# Fitting a nanobody to the surface of Gin

How do you grip a surface where carboxylates and exposed backbone lie right beside water-shy side chains? The polar groups need new partners when water is displaced, while the hydrophobic ones need a close-fitting cover. That was the problem posed by this site on Gin, the inhibitor of sigma-G from Bacillales.

The target sequence was: MVFCPFCEQGVVCKAKVKRLNKVIFICDECDTVWRTPEINDKVDCEPFDIYMEKYGIRGLWSELEDINRNW

The starting nanobody was: QVQLVETGGGLVQAGGSLRLSCAASGNISIYLYIGWFRQAPGKQRELVAAIYKNGRTFYADSVKGRFTISRDNTKGSVYLQMNSLKPEDTAVYYCAAPWRFSRDDYTRYWGRGTQVTVSS

Co-folded model of the target and the binder:
């Protein structure tokens, strides 16, 4: 398990954005998204709603599949 | 509930500076970030800068190095320092905060906006 370095309460999940066929890493408490598996507070990250709206998609967890907490 | 009020807009010459303020009331601990968005006439709103609950910041590429977002947690206020302003920065600036009801339901609370006009 990878704990979120920003909120220190959530687990960072590996997931796929269904409509984009893109893999992301997302905290299950604060919705912070990393685009690579290097999860730390020094790597660029952004809120899920901001990431998704770049593609015209609302940042809803129903847009995710293959959510895995043990990656 | 969160209420957001923007102040600090105005008219400024290119190369000038302005400082925007967003007064937030209510329980700010239930949102991930407070962000500044802008909307120029005929364009969609775009994110300019955001500050996370933990103090981390995000900037759009178009403003990196020129704009700085900061927060005063004791006052519940968020600030956007805008330096080296360009005419293309002309827009109505809004502060906004997401409120997430569930993983499949969120909305953004928006302020009324403040006009920034940068003349050449």
């Amino acid at each position: 398990m990878v704990f979120c370095p920003f909120c220190e309460q959530g687990v960072v999940c590996k997931a796929k954005v269904k409509r984009l066929n893109k893999v992301i890493f997302i905290c299950d408490e604060c919705d912070t998204v990393w685009r690579t598996p290097e999860i730390n507070d020094k790597v660029d990250c952004e809120p899920f709603d901001i990431y998704m709206e770049k593609y015209g998609i609302r940042g809803l967890w129903s847009e995710l599949e293959d959510i895995n907490r043990n990656w | 509930q969160v209420q957001l009020v923007e102040t600090g807009g105005g008219l400024v010459q290119a190369g000038g500076s302005l400082r925007l303020s967003c007064a937030a009331s209510g329980n700010i601990s239930i949102y991930l970030y407070i962000g500044w968005f802008r909307q120029a006439p005929g364009k969609q709103r775009e994110l300019v800068a955001a500050i996370y609950k933990n103090g981390r910041t995000f900037y759009a590429d178009s403003v990196k190095g020129r704009f700085t977002i900061s927060r005063d947690n004791t006052k519940g206020s968020v600030y956007l320092q805008m330096n080296s302003l360009k005419p293309e920065d002309t827009a109505v600036y809004y502060c906004a905060a997401p409120w997430r009801f569930s993983r499949d339901d969120y909305t953004r609370y928006w302020g009324r906006g403040t006009q920034v006009t940068v003349s050449s």

We are looking at predictions throughout: every structure and outcome was computed, and none was tested experimentally. Residues are numbered sequentially along each chain, not by an antibody scheme. Mutations were always in the binder, and each candidate was built on and compared with the best design so far, the template.

## D104N

The first candidate, D104N in CDR3, was predicted to bind about as well as the template. Aspartate and asparagine both hydrogen-bonded to the backbone of target W61 and S62, and asparagine also rested against S62. The charge seemed dispensable, but the template stayed unchanged.

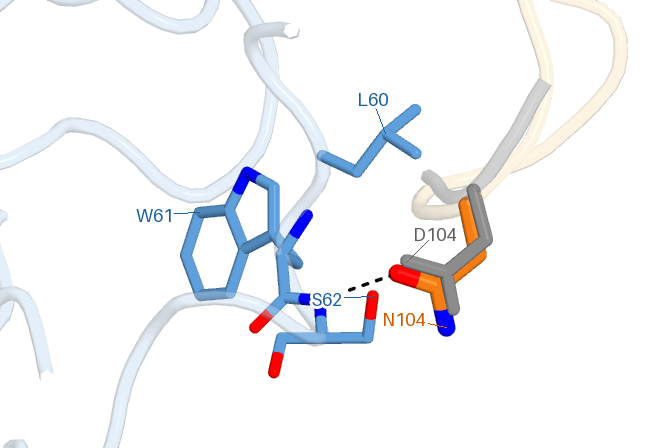
D104N beside target L60, W61 and S62, with the old side chain gray, the new one orange and target residues blue. Here and below, any dashes link polar atoms that lie close in one sampled model; the discussion ignores those that don't recur across predictions.

## Y52R, Y106K and T107V

Combining Y52R in CDR2 with Y106K and T107V in CDR3 gave a far poorer predicted binder, with no reliable pose. Binder Y52 had covered target P47, binder Y106 had lain along target R58 to L60, and binder T107 had made no lasting contact. Trading aromatic rings for flexible cations may have cost packing, but no single mutation could be blamed.

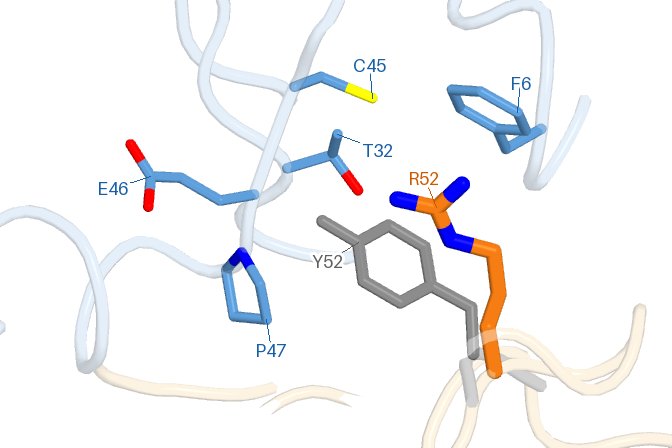
Y52R near target F6, E46 and P47.

## Y33F, Y52F and D104W

With Y33F, Y52F and D104W together, the modelled interaction got much weaker and the pose became uncertain. This candidate removed the hydroxyl from binder Y33, in CDR1, which had hydrogen-bonded to target D49. It also altered the ring on target P47 and put bulk beside target W61 and S62. Again, the effects could not be separated.

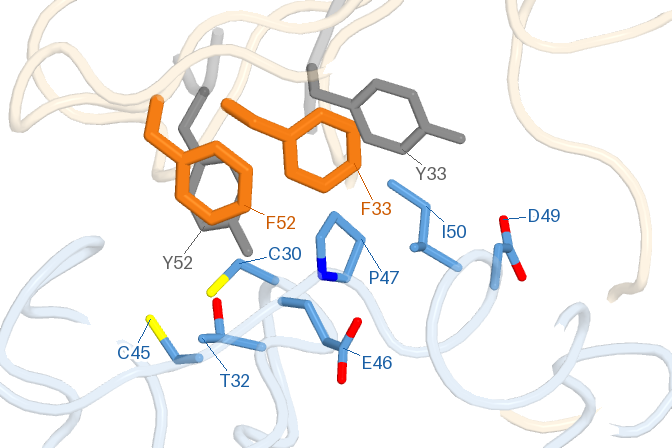
Y33F and Y52F near target P47, D49 and I50.

## N54W

N54W, in CDR2, was predicted to bind better. Asparagine had hydrogen-bonded to the backbone of target F6, whereas tryptophan packed on F6 and on target C30. Binder R56 came away from target F6, and binder R100 settled against target D31. A broad ring covering hydrophobic surface was apparently worth more than the lost bond, and this became the template.

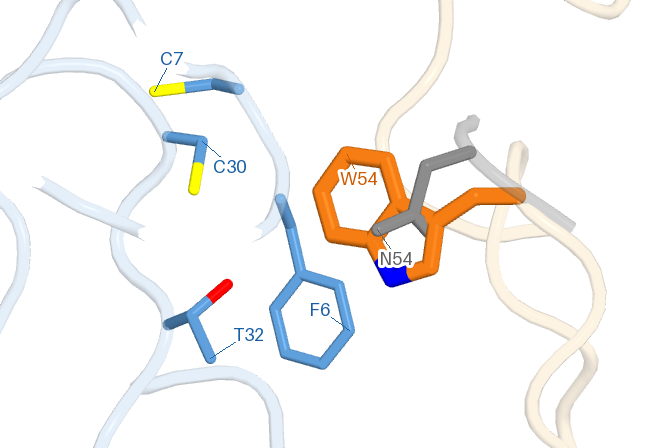
N54W beside target F6, C7 and C30.

## Y52V

Shortening the side chain with Y52V weakened the modelled interaction. Tyrosine had packed on target P47, but valine only grazed it, and the N54W-associated shifts at binder R56 and R100 reversed. Aromatic faces pair well with proline rings, and valine probably lacked the reach.

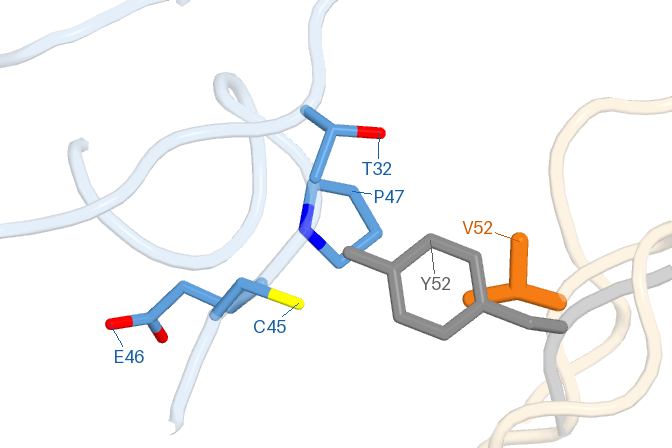
Y52V near target C45, E46 and P47.

## Y33F

On its own, Y33F was predicted to bind far worse. Tyrosine had packed on target P47, D49 and I50 and hydrogen-bonded to D49, while phenylalanine yielded no trustworthy pose. Only the hydroxyl differed, so its bond to the carboxylate looked central.

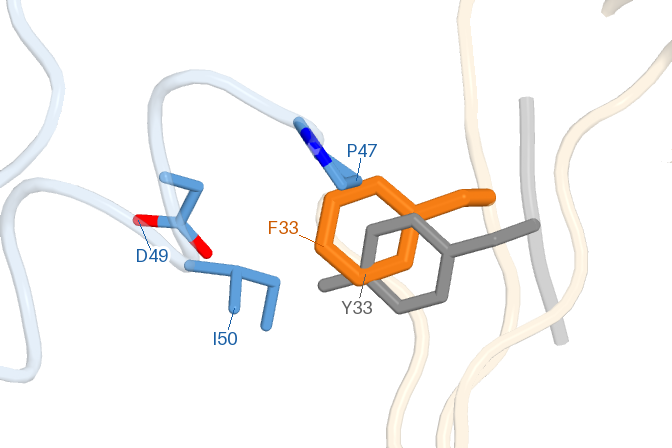
Y33F near target P47, D49 and I50.

## W54D

W54D produced a much poorer predicted binder. The packing of tryptophan on target F6 and C30 gave way to an uncertain pose. Aspartate offered little hydrophobic surface, and its charge was probably unwelcome on an acidic target.

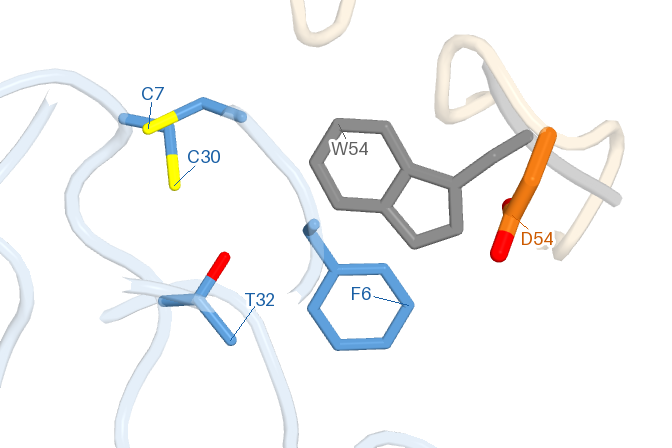
W54D near target F6, C7 and C30.

## Y33K

The modelled interaction got far weaker with Y33K, and no dependable pose emerged. Lysine could in principle have paired with target D49, but it had no ring to lay against target P47 and I50. Opposite charge alone did not appear to be enough.

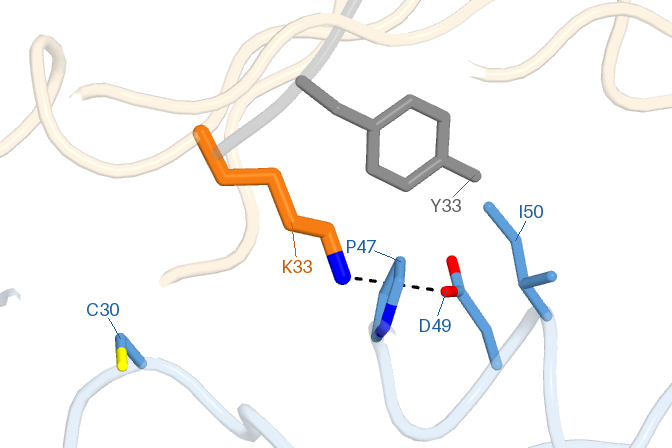
Y33K near target P47, D49 and I50.

## W54Y

The W54Y candidate was predicted to bind worse. Tyrosine packed on target C7 and Q9, leaving the F6 and C30 that tryptophan had covered. Its smaller ring may have been unable to span the same patch.

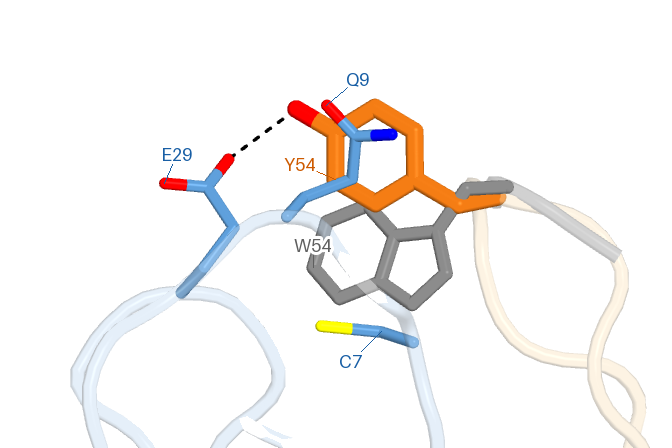
W54Y near target C7, Q9 and E29, with the old binder laid onto the new pose.

## Y106N

Y106N made a poorer predicted binder. Tyrosine had packed on and hydrogen-bonded to target D49, while its backbone bonded to target R58. Asparagine touched only target G59, and nearby binder D104 lost some of its hold on target S62. The large ring may have been steadying this stretch of CDR3.

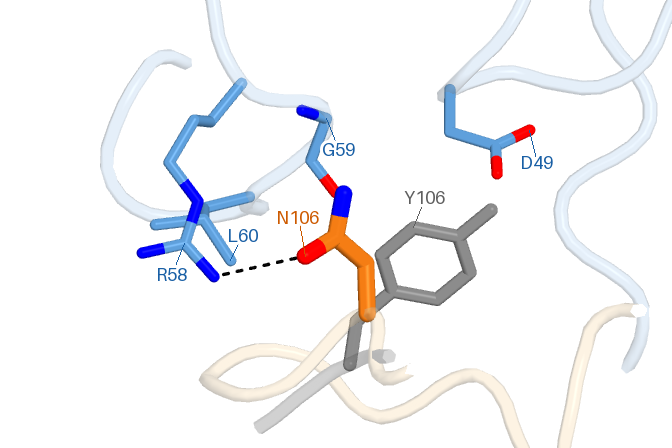
Y106N near target D49, R58, G59 and L60.

## Y33T

Y33T was predicted to bind much worse, with no settled pose. Threonine had a hydroxyl, but probably too near the backbone to reach target D49, and little surface for target P47 and I50. Taken with phenylalanine and lysine, this suggested that the position needed both ring and hydroxyl.

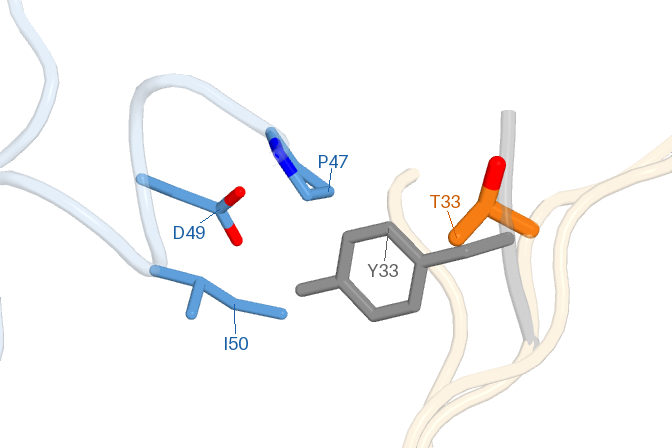
Y33T near target P47, D49 and I50, with the variant laid onto the earlier design's pose.

## D104N again

On the template carrying W54, D104N strengthened the modelled interaction and was carried forward. Its own contacts with target W61 and S62 were unchanged, but binder Y106 gained a hydrogen bond to the backbone of target G59. Shedding a negative charge may have helped, though the contacts did not fully explain why the same mutation had been neutral earlier.

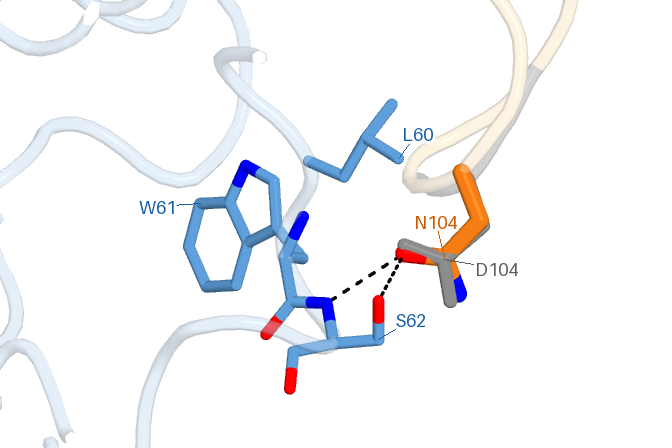
D104N beside target L60, W61 and S62.

## L32K

L32K, in CDR1, gave a poorer predicted binder. Both side chains packed on target C30, so the contacts offered no clear reason. Lysine may have paid for bringing a charge to a hydrophobic spot.

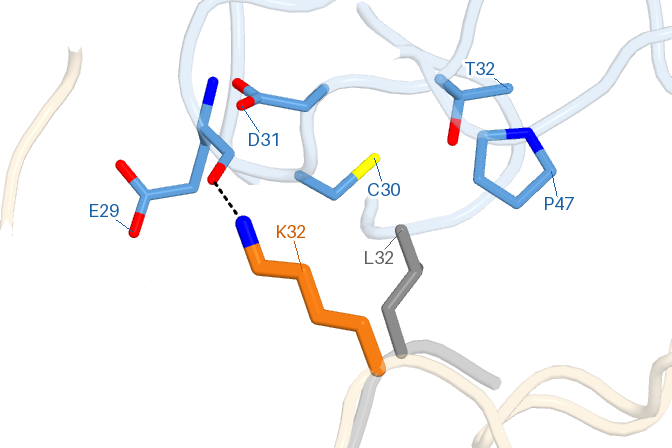
L32K near target E29, C30 and D31.

## F58K

With F58K in CDR2, the modelled interaction got weaker. Phenylalanine had packed on target P47 and I50; lysine instead formed a salt bridge with target D44 and a hydrogen bond to the backbone of target C45. Meanwhile, binder R56 lost its own bridge to target D44. In effect, ring packing seemed to have been spent on a partner that was already taken.

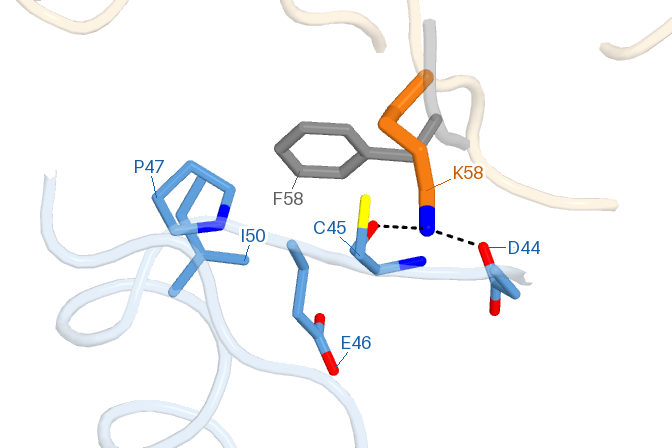
F58K near target D44, C45, P47 and I50.

## P98H

P98H, in CDR3, was a better predicted binder and became the template. Proline had hardly reached target D49, while histidine packed against it and hydrogen-bonded to it. Nearby contacts shifted too, with binder Y52 moving from target E46 to F6 and framework L47 meeting target P47. Giving the carboxylate another partner was the likeliest source of the gain.

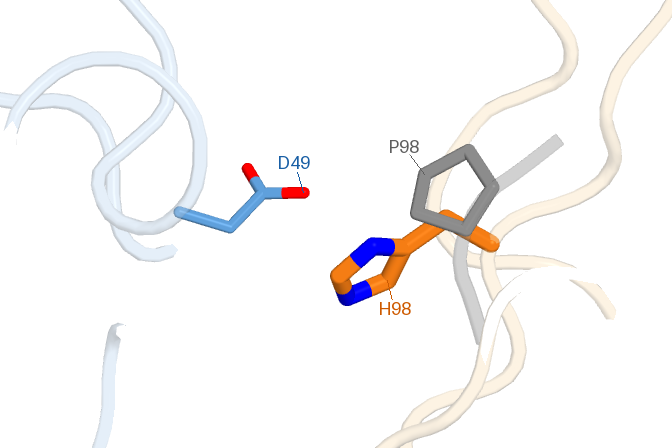
P98H beside target D49.

## L32K again

On this template, L32K was once more predicted to bind worse. Lysine now formed a salt bridge with target D31 and a hydrogen bond to the backbone of target C30, but gave up leucine's packing on C30. Binder R56 also lost its bond to the backbone of target F6. The two attempts suggested that an uncharged cover suited this spot better.

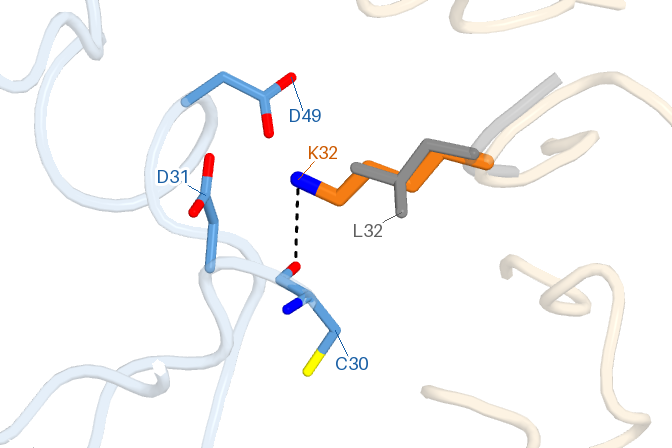
L32K near target C30 and D31.

## L32M, F58W and R100K

Together, L32M, F58W and R100K made the modelled interaction stronger, and all were carried forward. Methionine extended the packing from target C30 to D31. Tryptophan kept phenylalanine's contacts with target E46 and P47, added F6 and C45, and hydrogen-bonded to the C45 backbone. Lysine preserved the salt bridge to target D31 but lost arginine's packing there and its bond to the backbone of target E29. Broader packing was a plausible explanation, though no mutation could be credited alone.

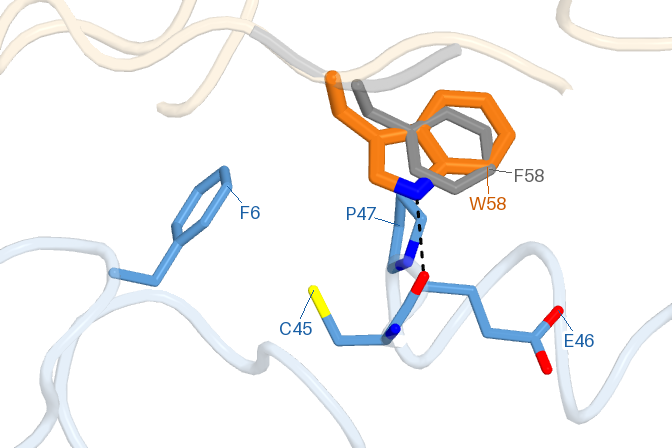
F58W beside target F6, C45, E46 and P47.

## Y106R

The Y106R candidate was predicted to bind worse. Arginine kept the backbone bond to target R58 and the packing on target L60, but lost tyrosine's other contacts with target D49, R58 and G59. It bridged to target D31, while binder K100 lost that same bridge. As at binder position 58, a cation seemed merely to displace a neighbor, at the cost of a ring.

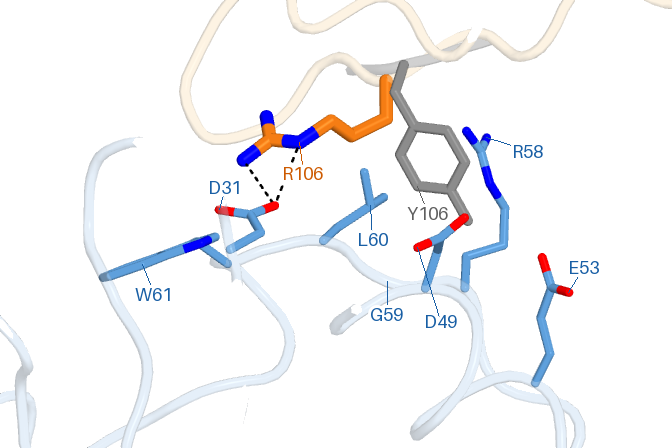
Y106R near target D31, D49, R58, G59 and L60.

## The resulting design

The best design carried L32M, N54W, F58W, P98H, R100K and D104N. It had a confidently modelled interface and was predicted to bind far better than the starting nanobody.

Its sequence was: QVQLVETGGGLVQAGGSLRLSCAASGNISIYMYIGWFRQAPGKQRELVAAIYKWGRTWYADSVKGRFTISRDNTKGSVYLQMNSLKPEDTAVYYCAAHWKFSRNDYTRYWGRGTQVTVSS

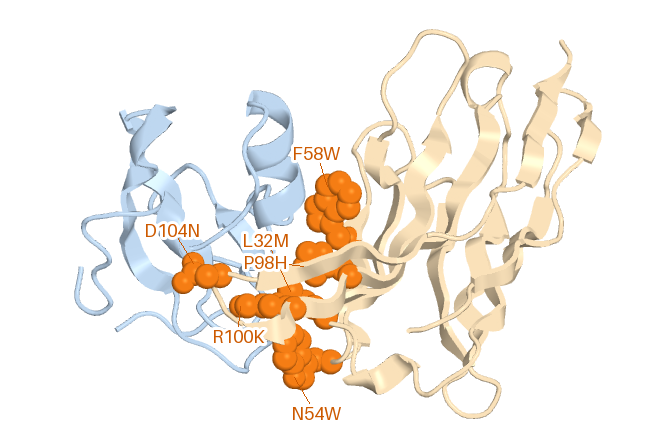
The final complex, with the target pale blue, the binder pale orange and side chains that differ from the start as orange spheres.

## What this target wants

The predictions favored surrounding target D49 with hydrogen-bonding rings: tyrosine at binder 33, where no tested replacement was tolerated, and histidine at 98. They also favored large aromatics at binder 52, 54 and 58, over the patch around target F6, C30 and P47, and an uncharged, hydrophobic side chain at 32. Along target R58 to S62, they preferred tyrosine at binder 106 and, in one of two templates, asparagine at 104.

Other contacts were present but not tested individually. Binder K100 paired with target D31, binder R108 with target D49 and E53, and framework F37 and L47 covered target I50.

The predictions argued against shrinking the aromatics, putting an acid at binder 54, or swapping packing residues for lysine or arginine. Acidic as this surface was, new salt bridges did not make up for lost packing in these models.